# Tuning a nanobody against a FabZ family dehydratase

The starting design is a 116-residue nanobody (VHH) modelled against a FabZ family 3-hydroxyacyl-ACP dehydratase from Crossiella equi. All structures and binding effects here come from computation, not from measurement. Residues are numbered sequentially along each chain, not by an antibody scheme.

Target sequence: MRGRVRLVSATEKDGGGGTAVATMRVAEDEPVFAGHYPNFPIFPGVCLIDAADQSARAVSAERNQVLRAVEKARFLGAVLPGDDLEITLDWTRQDNTWRYSAAVRSPRGEAAKIQLRYTEEPGQ

Starting nanobody: EVQLVESGGGLVQAGGSLRLSCAASGSDISIKFEGWYRQAPGKQRVVVASIMKTGVTIYSNSVKGRFTISRDNAKNTVYLQMNSLKPEDTAVYYCWLLNADYRNYWGQGTQVTVSS

Computed backbone of the complex, before any changes:
């Protein structure tokens, strides 16, 4: 399975906030490593944003959340093929707005800090 | 598959502007991210700006406020408007597309040179 996060734990708090931990293995055969420049073995920062989005969606599976903004994206360290990532989420709710802070850690330490903002849409 | 064709590079004086275009064609296009990377001589290729399928944009800190990424869905074309160019922006700029299946595609690159 490529680019898939696995939810390890989640704790909801009063007021609609919470915390969670998710993991993701960056497979050596990820399609993003294949292609034109095979000597670029660094997992792209936008793929870390995608992993954070997947993690936020995993803890909000019962809500129809729509991503509205990437409010912060700081890339602090490289992520390499074969890395196991730990993604720690902390989110708050204010009215119809959900704001997630994601800290991504690799075996070498902190790799990224990402902040995502969602709004909830009615279900089908 | 997907083909990406860049245009709009060239030589410009510091403080000037350029607009890059990247046209996507082919089959099985199901966009997750599109955007631009650049590679200065002797440096790694790094992200400049990205736009998600939803229209949400992401910029590197070095270009935020100066560069604008946009997409014309009718033309399958992504643009990078580059204003207030600096010599440090000199690089080969590559169009990039990440498909929903996580395959990625690259253009051939276009040279941008900013003289002082």
């Amino acid at each position: 399975m490529r680019g898939r996060v696995r939810l390890v734990s989640a704790t909801e708090k009063d007021g609609g906030g919470g915390t969670a931990v998710a993991t993701m293995r960056v497979a050596e055969d990820e399609p993003v490593f294949a292609g034109h420049y095979p000597n670029f073995p660094i997992f792209p920062g936008v793929c870390l944003i995608d992993a954070a989005d997947q993690s936020a969606r995993a803890v909000s599976a019962e809500r129809n959340q729509v991503l509205r903004a990437v409010e912060k994206a700081r890339f602090l360290g490289a992520v390499l093929p074969g890395d196991d990532l730990e993604i720690t989420l902390d989110w708050t709710r204010q009215d119809n707005t959900w704001r997630y802070s994601a800290a991504v850690r690799s075996p070498r330490g902190e790799a990224a800090k990402i902040q995502l903002r969602y709004t909830e849409e009615p279900g089908q | 598959e997907v083909q990406l064709v860049e245009s709009g590079g060239g030589l410009v004086q510091a403080g000037g502007s350029l607009r890059l275009s990247c046209a996507a064609s082919g089959s099985d296009i199901s966009i997750k991210f599109e955007g631009w990377y650049r590679q200065a001589p002797g440096k790694q290729r790094v992200v400049v700006a990205s736009i998600m399928k939803t229209g949400v944009t992401i910029y590197s800190n070095s270009v935020k406020g100066r560069f604008t990424i946009s997409r014309d869905n009718a033309k399958n074309t992504v643009y990078l408007q580059m204003n207030s160019l600096k010599p440090e922006d000199t690089a080969v700029y590559y169009c990039w597309l990440l498909n929903a299946d996580y395959r990625n595609y690259w253009g051939q690159g276009t040279q941008v040179t900013v003289s002082s």

The nanobody sits across helical segments of the target and a neighbouring strand. In CDR1, Lys32 forms a salt bridge with target Asp50, and Phe33 rests against target Val46 and Asp50. CDR2 covers the strand: Met52 meets target Leu67, Val56 meets target Ala69, and Ile58 lies against target Val70 and the helical Ile49.

In CDR3, Trp96 contacts target Val46. Tyr102 leans on target Pro31, hydrogen bonds to target Asp50 and Gln54, and pairs backbone to backbone with target Val32, which Asn104 also engages. From the framework, Arg45 and Trp106 reach the target's loop residues Tyr37 and His36, respectively.

## V56W

The first mutant replaces Val56, the CDR2 residue resting on target Ala69, with tryptophan. For the V56W variant, the predicted strength of binding shrinks sharply.

The model cannot place this mutant on the target with confidence, so there are no new contacts to read. A plausible explanation is that the strand lies too close to leave room for an indole ring. The starting design remains the current lead.

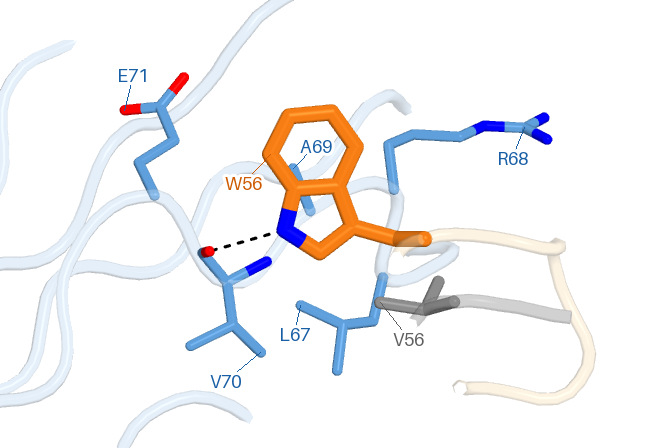
V56W beside target Leu67 to Glu71, with the old side chain in gray, the new one in orange and target residues in blue. In every panel, a dashed line is a polar contact in that particular model; only those that persist from model to model count as bonds in the text.

## I58E

Ile58, also in CDR2, lies against target Ile49 and Val70, and here becomes glutamate. Were the binder to take on I58E, the expected result would be a large loss of binding.

No reliable bound arrangement emerges. Both partners of the isoleucine are hydrocarbon side chains, so a carboxylate here would probably give up its water without gaining a compensating charge or hydrogen bond. Ile58 stays.

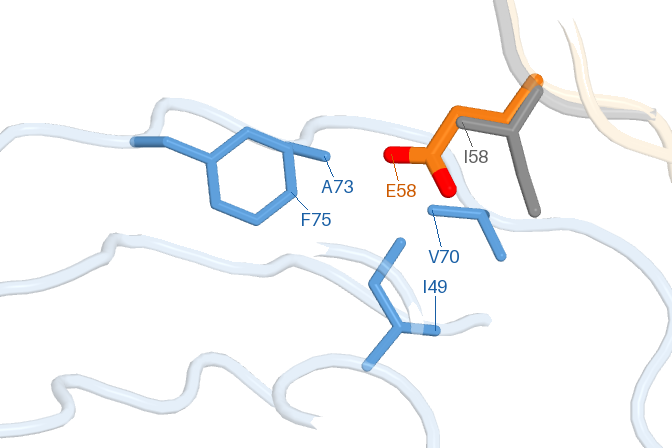
I58E laid onto the earlier design's pose, with target Ile49, Val70, Ala73 and Phe75.

## N104I

Asn104 in CDR3 touches target Val32 and hydrogen bonds to its backbone. The mutation substitutes isoleucine, similar in size but nonpolar. N104I vs. the current lead: much stronger predicted binding.

Ile104 gives up the hydrogen bond, keeps the contact with Val32 and extends to target His36, which binder Trp106 stops touching. Covering the valine and the histidine ring with hydrocarbon seems to be worth more than an exposed hydrogen bond that water can replace. N104I is carried forward as the current lead.

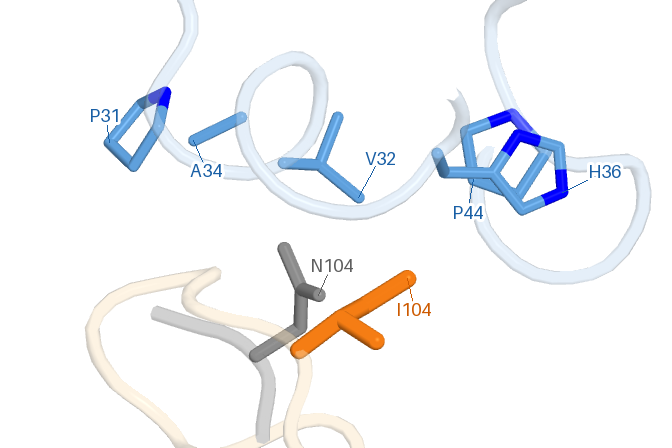
N104I among target Pro31, Val32, Ala34, His36 and Pro44.

## V56T

In the current lead, Val56 spans target Leu67, Arg68 and Ala69. Threonine keeps its branched shape but trades a methyl for a hydroxyl. With the current lead as the baseline, V56T greatly lowers predicted affinity for the target.

Thr56 hydrogen bonds to the backbone of Leu67 and still touches Ala69, but its packing along the strand narrows. The new bond apparently does not repay the lost nonpolar coverage. Taken with V56W, this suggests that both size and polarity matter here. Valine is retained.

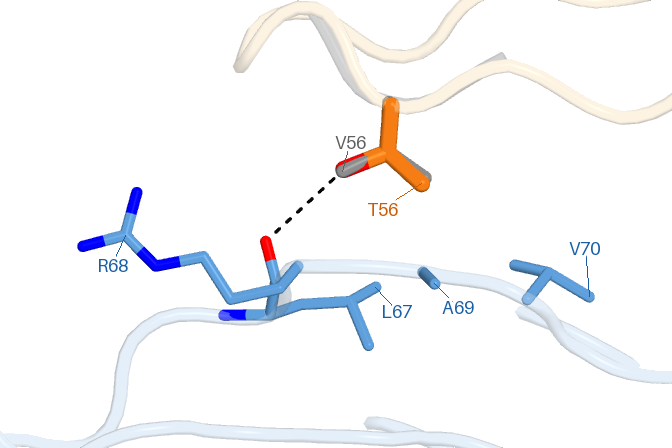
V56T next to target Leu67, Arg68, Ala69 and Val70.

## L98H

Leu98 in CDR3, which only grazes target Val32, Val46 and Cys47, is changed to histidine. For the L98H variant, computed binding strength falls steeply.

His98 hydrogen bonds to the backbone of target Met1. Binder Tyr102 also picks up Met1, but loses its hydrogen bond to target Asp50. A polar ring probably suits this largely nonpolar spot poorly and unsettles the nearby tyrosine, so even a lightly touching residue can matter. The mutation is dropped.

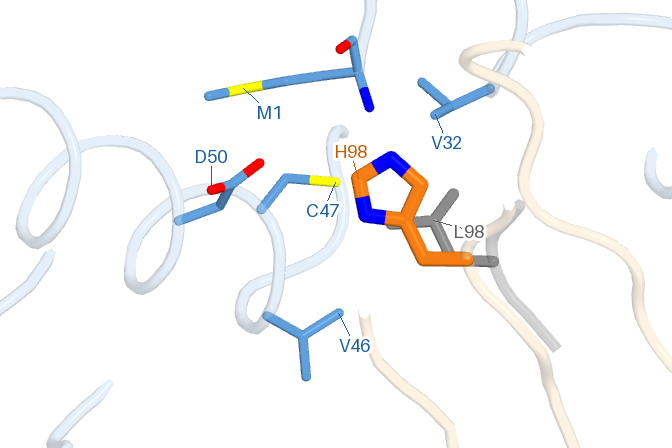
L98H with target Met1, Val32, Val46, Cys47 and Asp50.

## F33I and Y102H

This mutant alters two aromatic residues. Phe33 in CDR1 rests on target Val46 and Asp50, while Tyr102 in CDR3 touches target Pro31 and hydrogen bonds to Asp50 and the Val32 backbone. Were the binder to take on F33I and Y102H, the modelled result would be a severe loss of binding.

The pair yields no trustworthy complex. Isoleucine lacks the flat face of phenylalanine, and histidine may be too short to stand in for the tyrosine hydroxyl. Either or both could be responsible, and neither is kept.

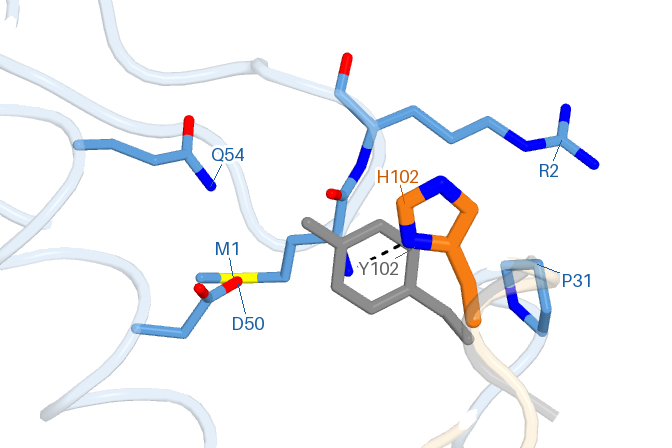
Y102H with target Met1, Arg2, Pro31, Asp50 and Gln54.

## D101S

Asp101 in CDR3 brushes target Pro31 and is replaced by the smaller, uncharged serine. D101S vs. the current lead: stronger in the prediction.

Ser101 is just as marginal a contact, but binder Leu98 now settles against target Val32. The benefit may therefore be indirect, with the loop seating better once the charge is gone, though the contacts do not establish a cause. D101S joins N104I in the current lead.

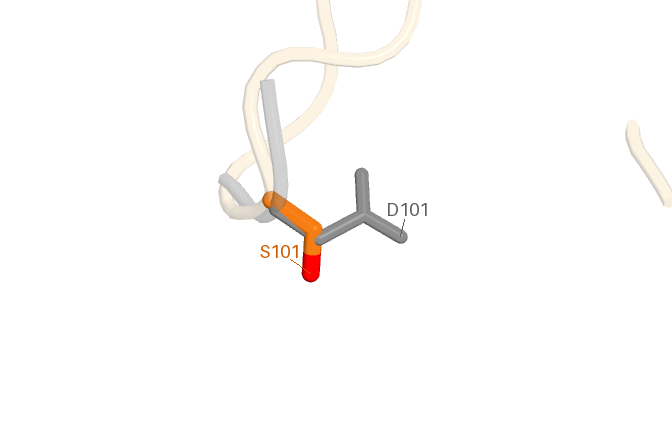
D101S, with no target residue close enough to be drawn.

## F33W and L98N

Phe33, against target Val46 and Asp50, grows to tryptophan, while Leu98, now against target Val32, becomes asparagine. With the current lead as the baseline, F33W plus L98N sharply lowers expected affinity.

The model finds no dependable docking position. A polar residue at 98 may be unwelcome, as L98H suggested, and tryptophan may crowd the helix, but this mutant cannot separate the two effects. Both are discarded.

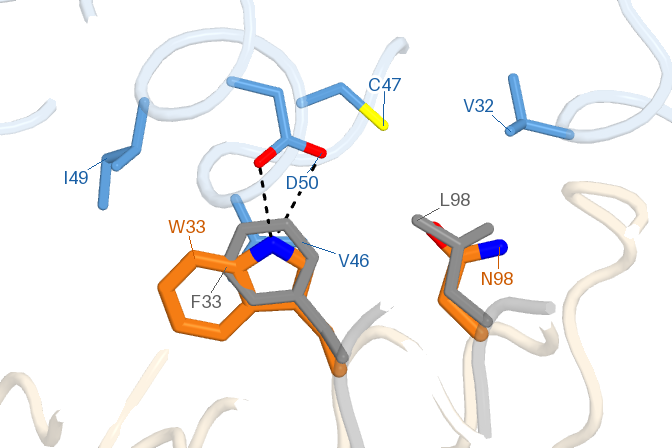
F33W and L98N near target Val32, Val46, Cys47, Ile49 and Asp50.

## S30G

Ser30 in CDR1 has no consistent contact with the target, and glycine removes its side chain. For the S30G variant, the predicted strength of binding persists at about the same level.

Gly30 also stays clear. Elsewhere, binder Lys32 lies closer against target Asp50, and binder Tyr102 reaches target Phe43. At target Tyr37, binder Arg45 gains a hydrogen bond involving backbone while binder Trp106 loses contact. These shifts have no evident net effect, and the current lead stands.

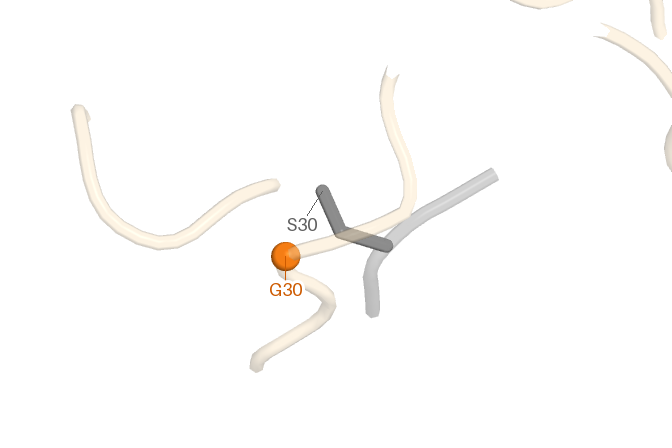
S30G, with no target residue near enough to show.

## T54S and I104Q

Thr54 in CDR2 makes no lasting target contact, whereas Ile104 covers target Val32, Gly35 and His36. Were the binder to take on T54S and I104Q, the result would be a major predicted loss of binding.

Ser54 remains out of contact. Gln104 touches Val32 and hydrogen bonds to its backbone, as asparagine did, but leaves Gly35 and His36. The framework also lets go: binder Tyr37 loses its hydrogen bond to target His36, and binder Trp106 loses both its bond to the Gly35 backbone and its contact with target Tyr37. Position 104 is the likelier cause, although this pair alone cannot prove it. Neither mutation is adopted.

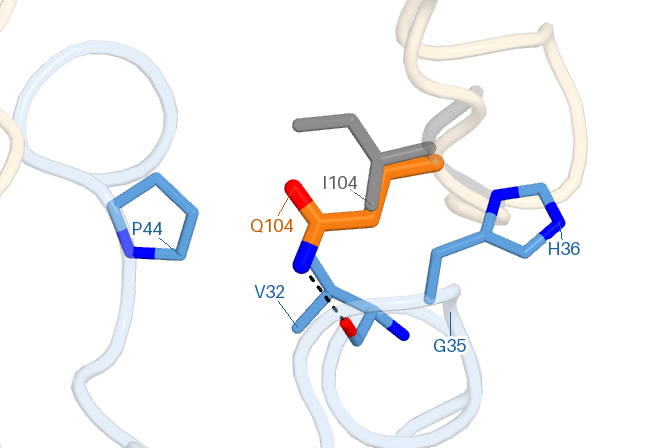
I104Q with target Val32, Gly35, His36 and Pro44.

## D28I

Asp28 in CDR1, which does not regularly meet the target, becomes isoleucine. D28I vs. the current lead: roughly equivalent computed binding.

Ile28 finds no partner either. Binder Lys32 adds packing against target Asp50, and binder Tyr102 against target Phe43 and Cys47, without a clear benefit. Added hydrophobicity presumably needs a surface to cover. Asp28 stays.

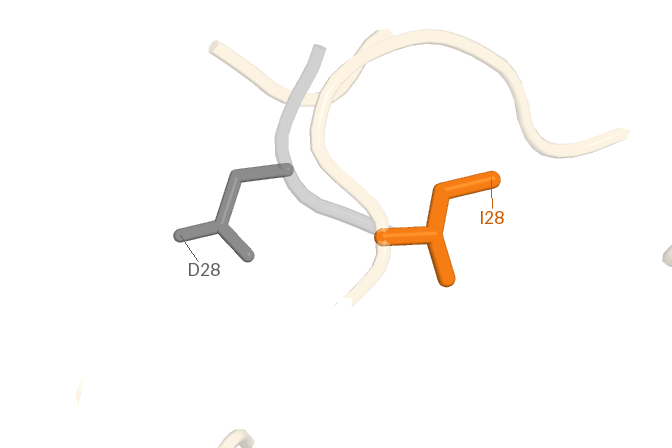
D28I, with no target residue within drawing range.

## I31V

Ile31 in CDR1 has no stable target contact, and valine shortens it by one carbon. With the current lead as the baseline, I31V keeps predicted affinity about where it was.

Val31 is likewise off the interface, so the missing carbon probably had little role in binding. The current lead is unchanged.

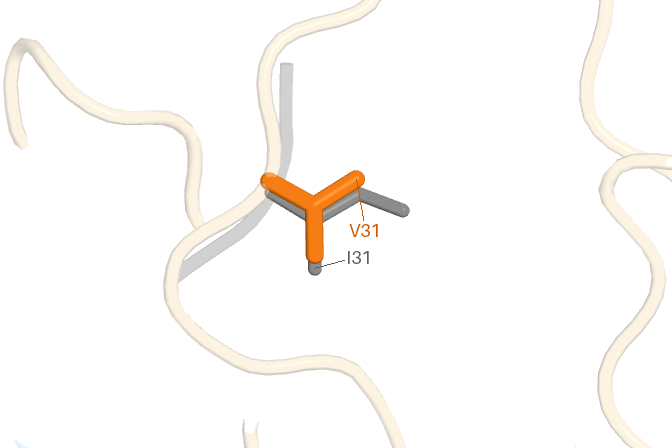
I31V, with no target residue close enough to appear.

## T54S

The CDR2 mutation at Thr54, a residue with no persistent target contact, now appears alone. For the T54S variant, modelled binding strength holds essentially level.

Ser54 again makes no regular contact. Since this mutation is neutral on the same background, the loss in the earlier double mutant points to I104Q, supporting a nonpolar preference at 104. Thr54 is kept.

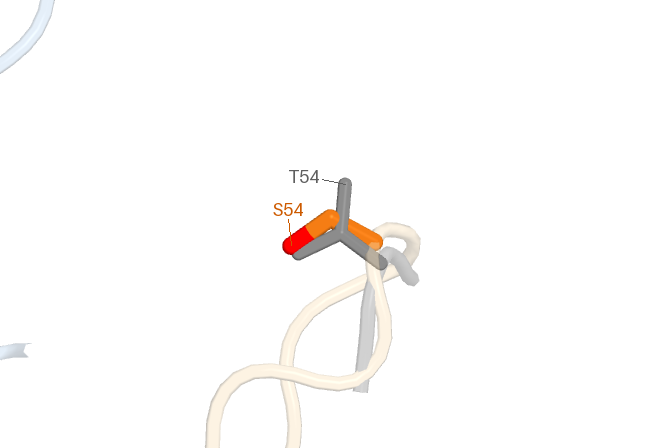
T54S, with no nearby target residue to draw.

## R103L

Arg103 in CDR3 skims target Pro31 and is replaced by leucine. Were the binder to take on R103L, the prediction would be no real change in binding.

Leu103 makes fuller contact with Pro31. That is a reasonable nonpolar pairing, but perhaps too exposed to add much. The mutation is not carried forward.

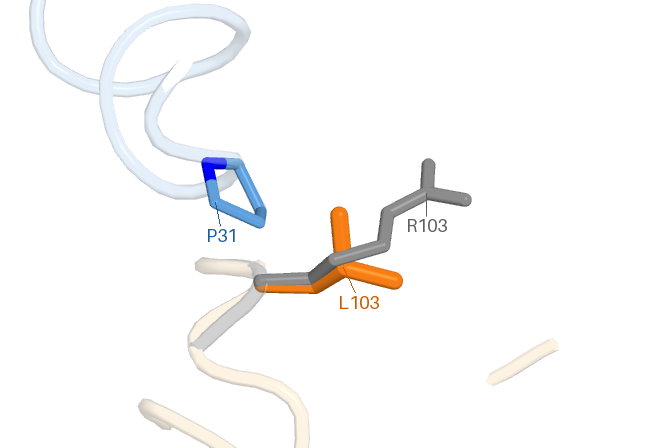
R103L beside target Pro31.

## S50D and W96Y

Both positions face target Val46: binder Ser50 in CDR2 touches it lightly, and Trp96 in CDR3 rests against it. S50D plus W96Y vs. the current lead: stronger predicted binding.

The roles reverse, with the binder's new Asp50 lying against Val46 and Tyr96 only grazing it. A smaller ring may make room for the larger residue at 50, but the contacts do not explain why a carboxylate is favored beside a valine. Neither mutation can be credited alone, and both enter the current lead.

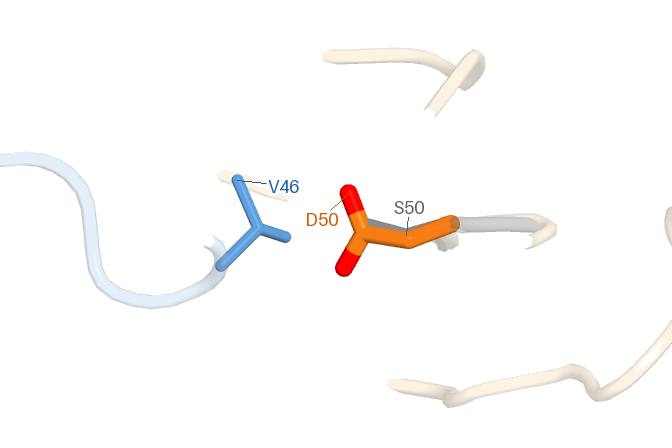
S50D beside target Val46.

## K32D

Lys32 in CDR1 forms the salt bridge to target Asp50, and aspartate reverses its charge. With the current lead as the baseline, K32D lowers predicted affinity by a wide margin.

Asp32 finds a salt bridge with target Arg2 but sits near the like charge of target Asp50. Binder Tyr102 gains target Phe43 and Cys47, while binder Ile104 loses target Gly35 and His36, and binder Trp106 loses its bond to the Gly35 backbone. Repulsion probably shifts the nanobody enough to loosen that other side of the interface. Lys32 stays.

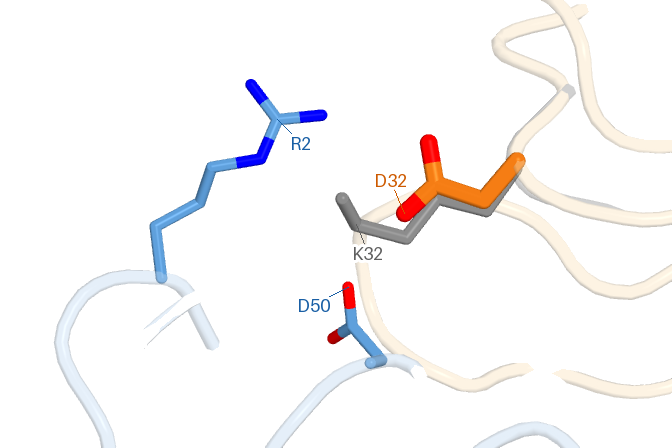
K32D with target Arg2 and Asp50.

## The resulting design

The best design overall carries S50D, W96Y, D101S and N104I. It is predicted to bind far more strongly than the start, and its interface is modelled with confidence.

Final nanobody: EVQLVESGGGLVQAGGSLRLSCAASGSDISIKFEGWYRQAPGKQRVVVADIMKTGVTIYSNSVKGRFTISRDNAKNTVYLQMNSLKPEDTAVYYCYLLNASYRIYWGQGTQVTVSS

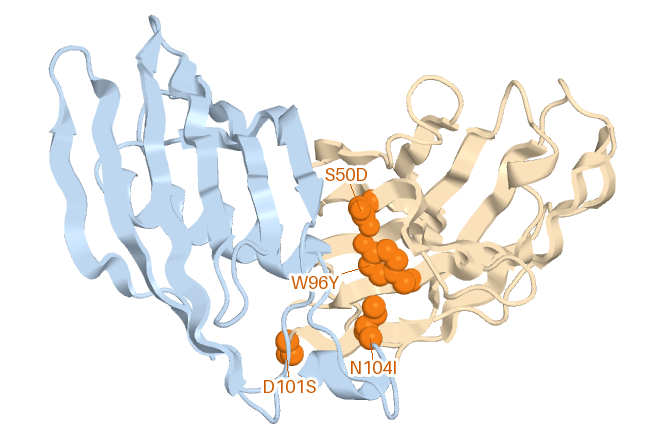
The whole final complex, with the target in pale blue, the binder in pale orange and side chains that differ from the start as orange spheres.

## What this target wants from a binder

The predictions favor nonpolar side chains of a fitting size: Ile104 over target Val32, Gly35 and His36, Leu98 against target Val32, Val56 along target Leu67 to Ala69, and Ile58 against target Ile49 and Val70. Framework Tyr37 and Trp106 add hydrogen bonds beside the Ile104 patch.

At target Asp50, they favor a positive partner, Lys32, alongside Phe33 and the hydrogen-bonding Tyr102, although those aromatics were changed only in double mutants. Serine is preferred to aspartate at binder position 101, and binder Asp50 with Tyr96 is favored as a pair. Positions 28, 30, 31, 54 and 103 tolerate the substitutions tried.

The predictions argue against bulk at 56, negative charge at 32 or 58, and polar replacements at 56, 98 or 104, even when these offer a hydrogen bond to the target's backbone.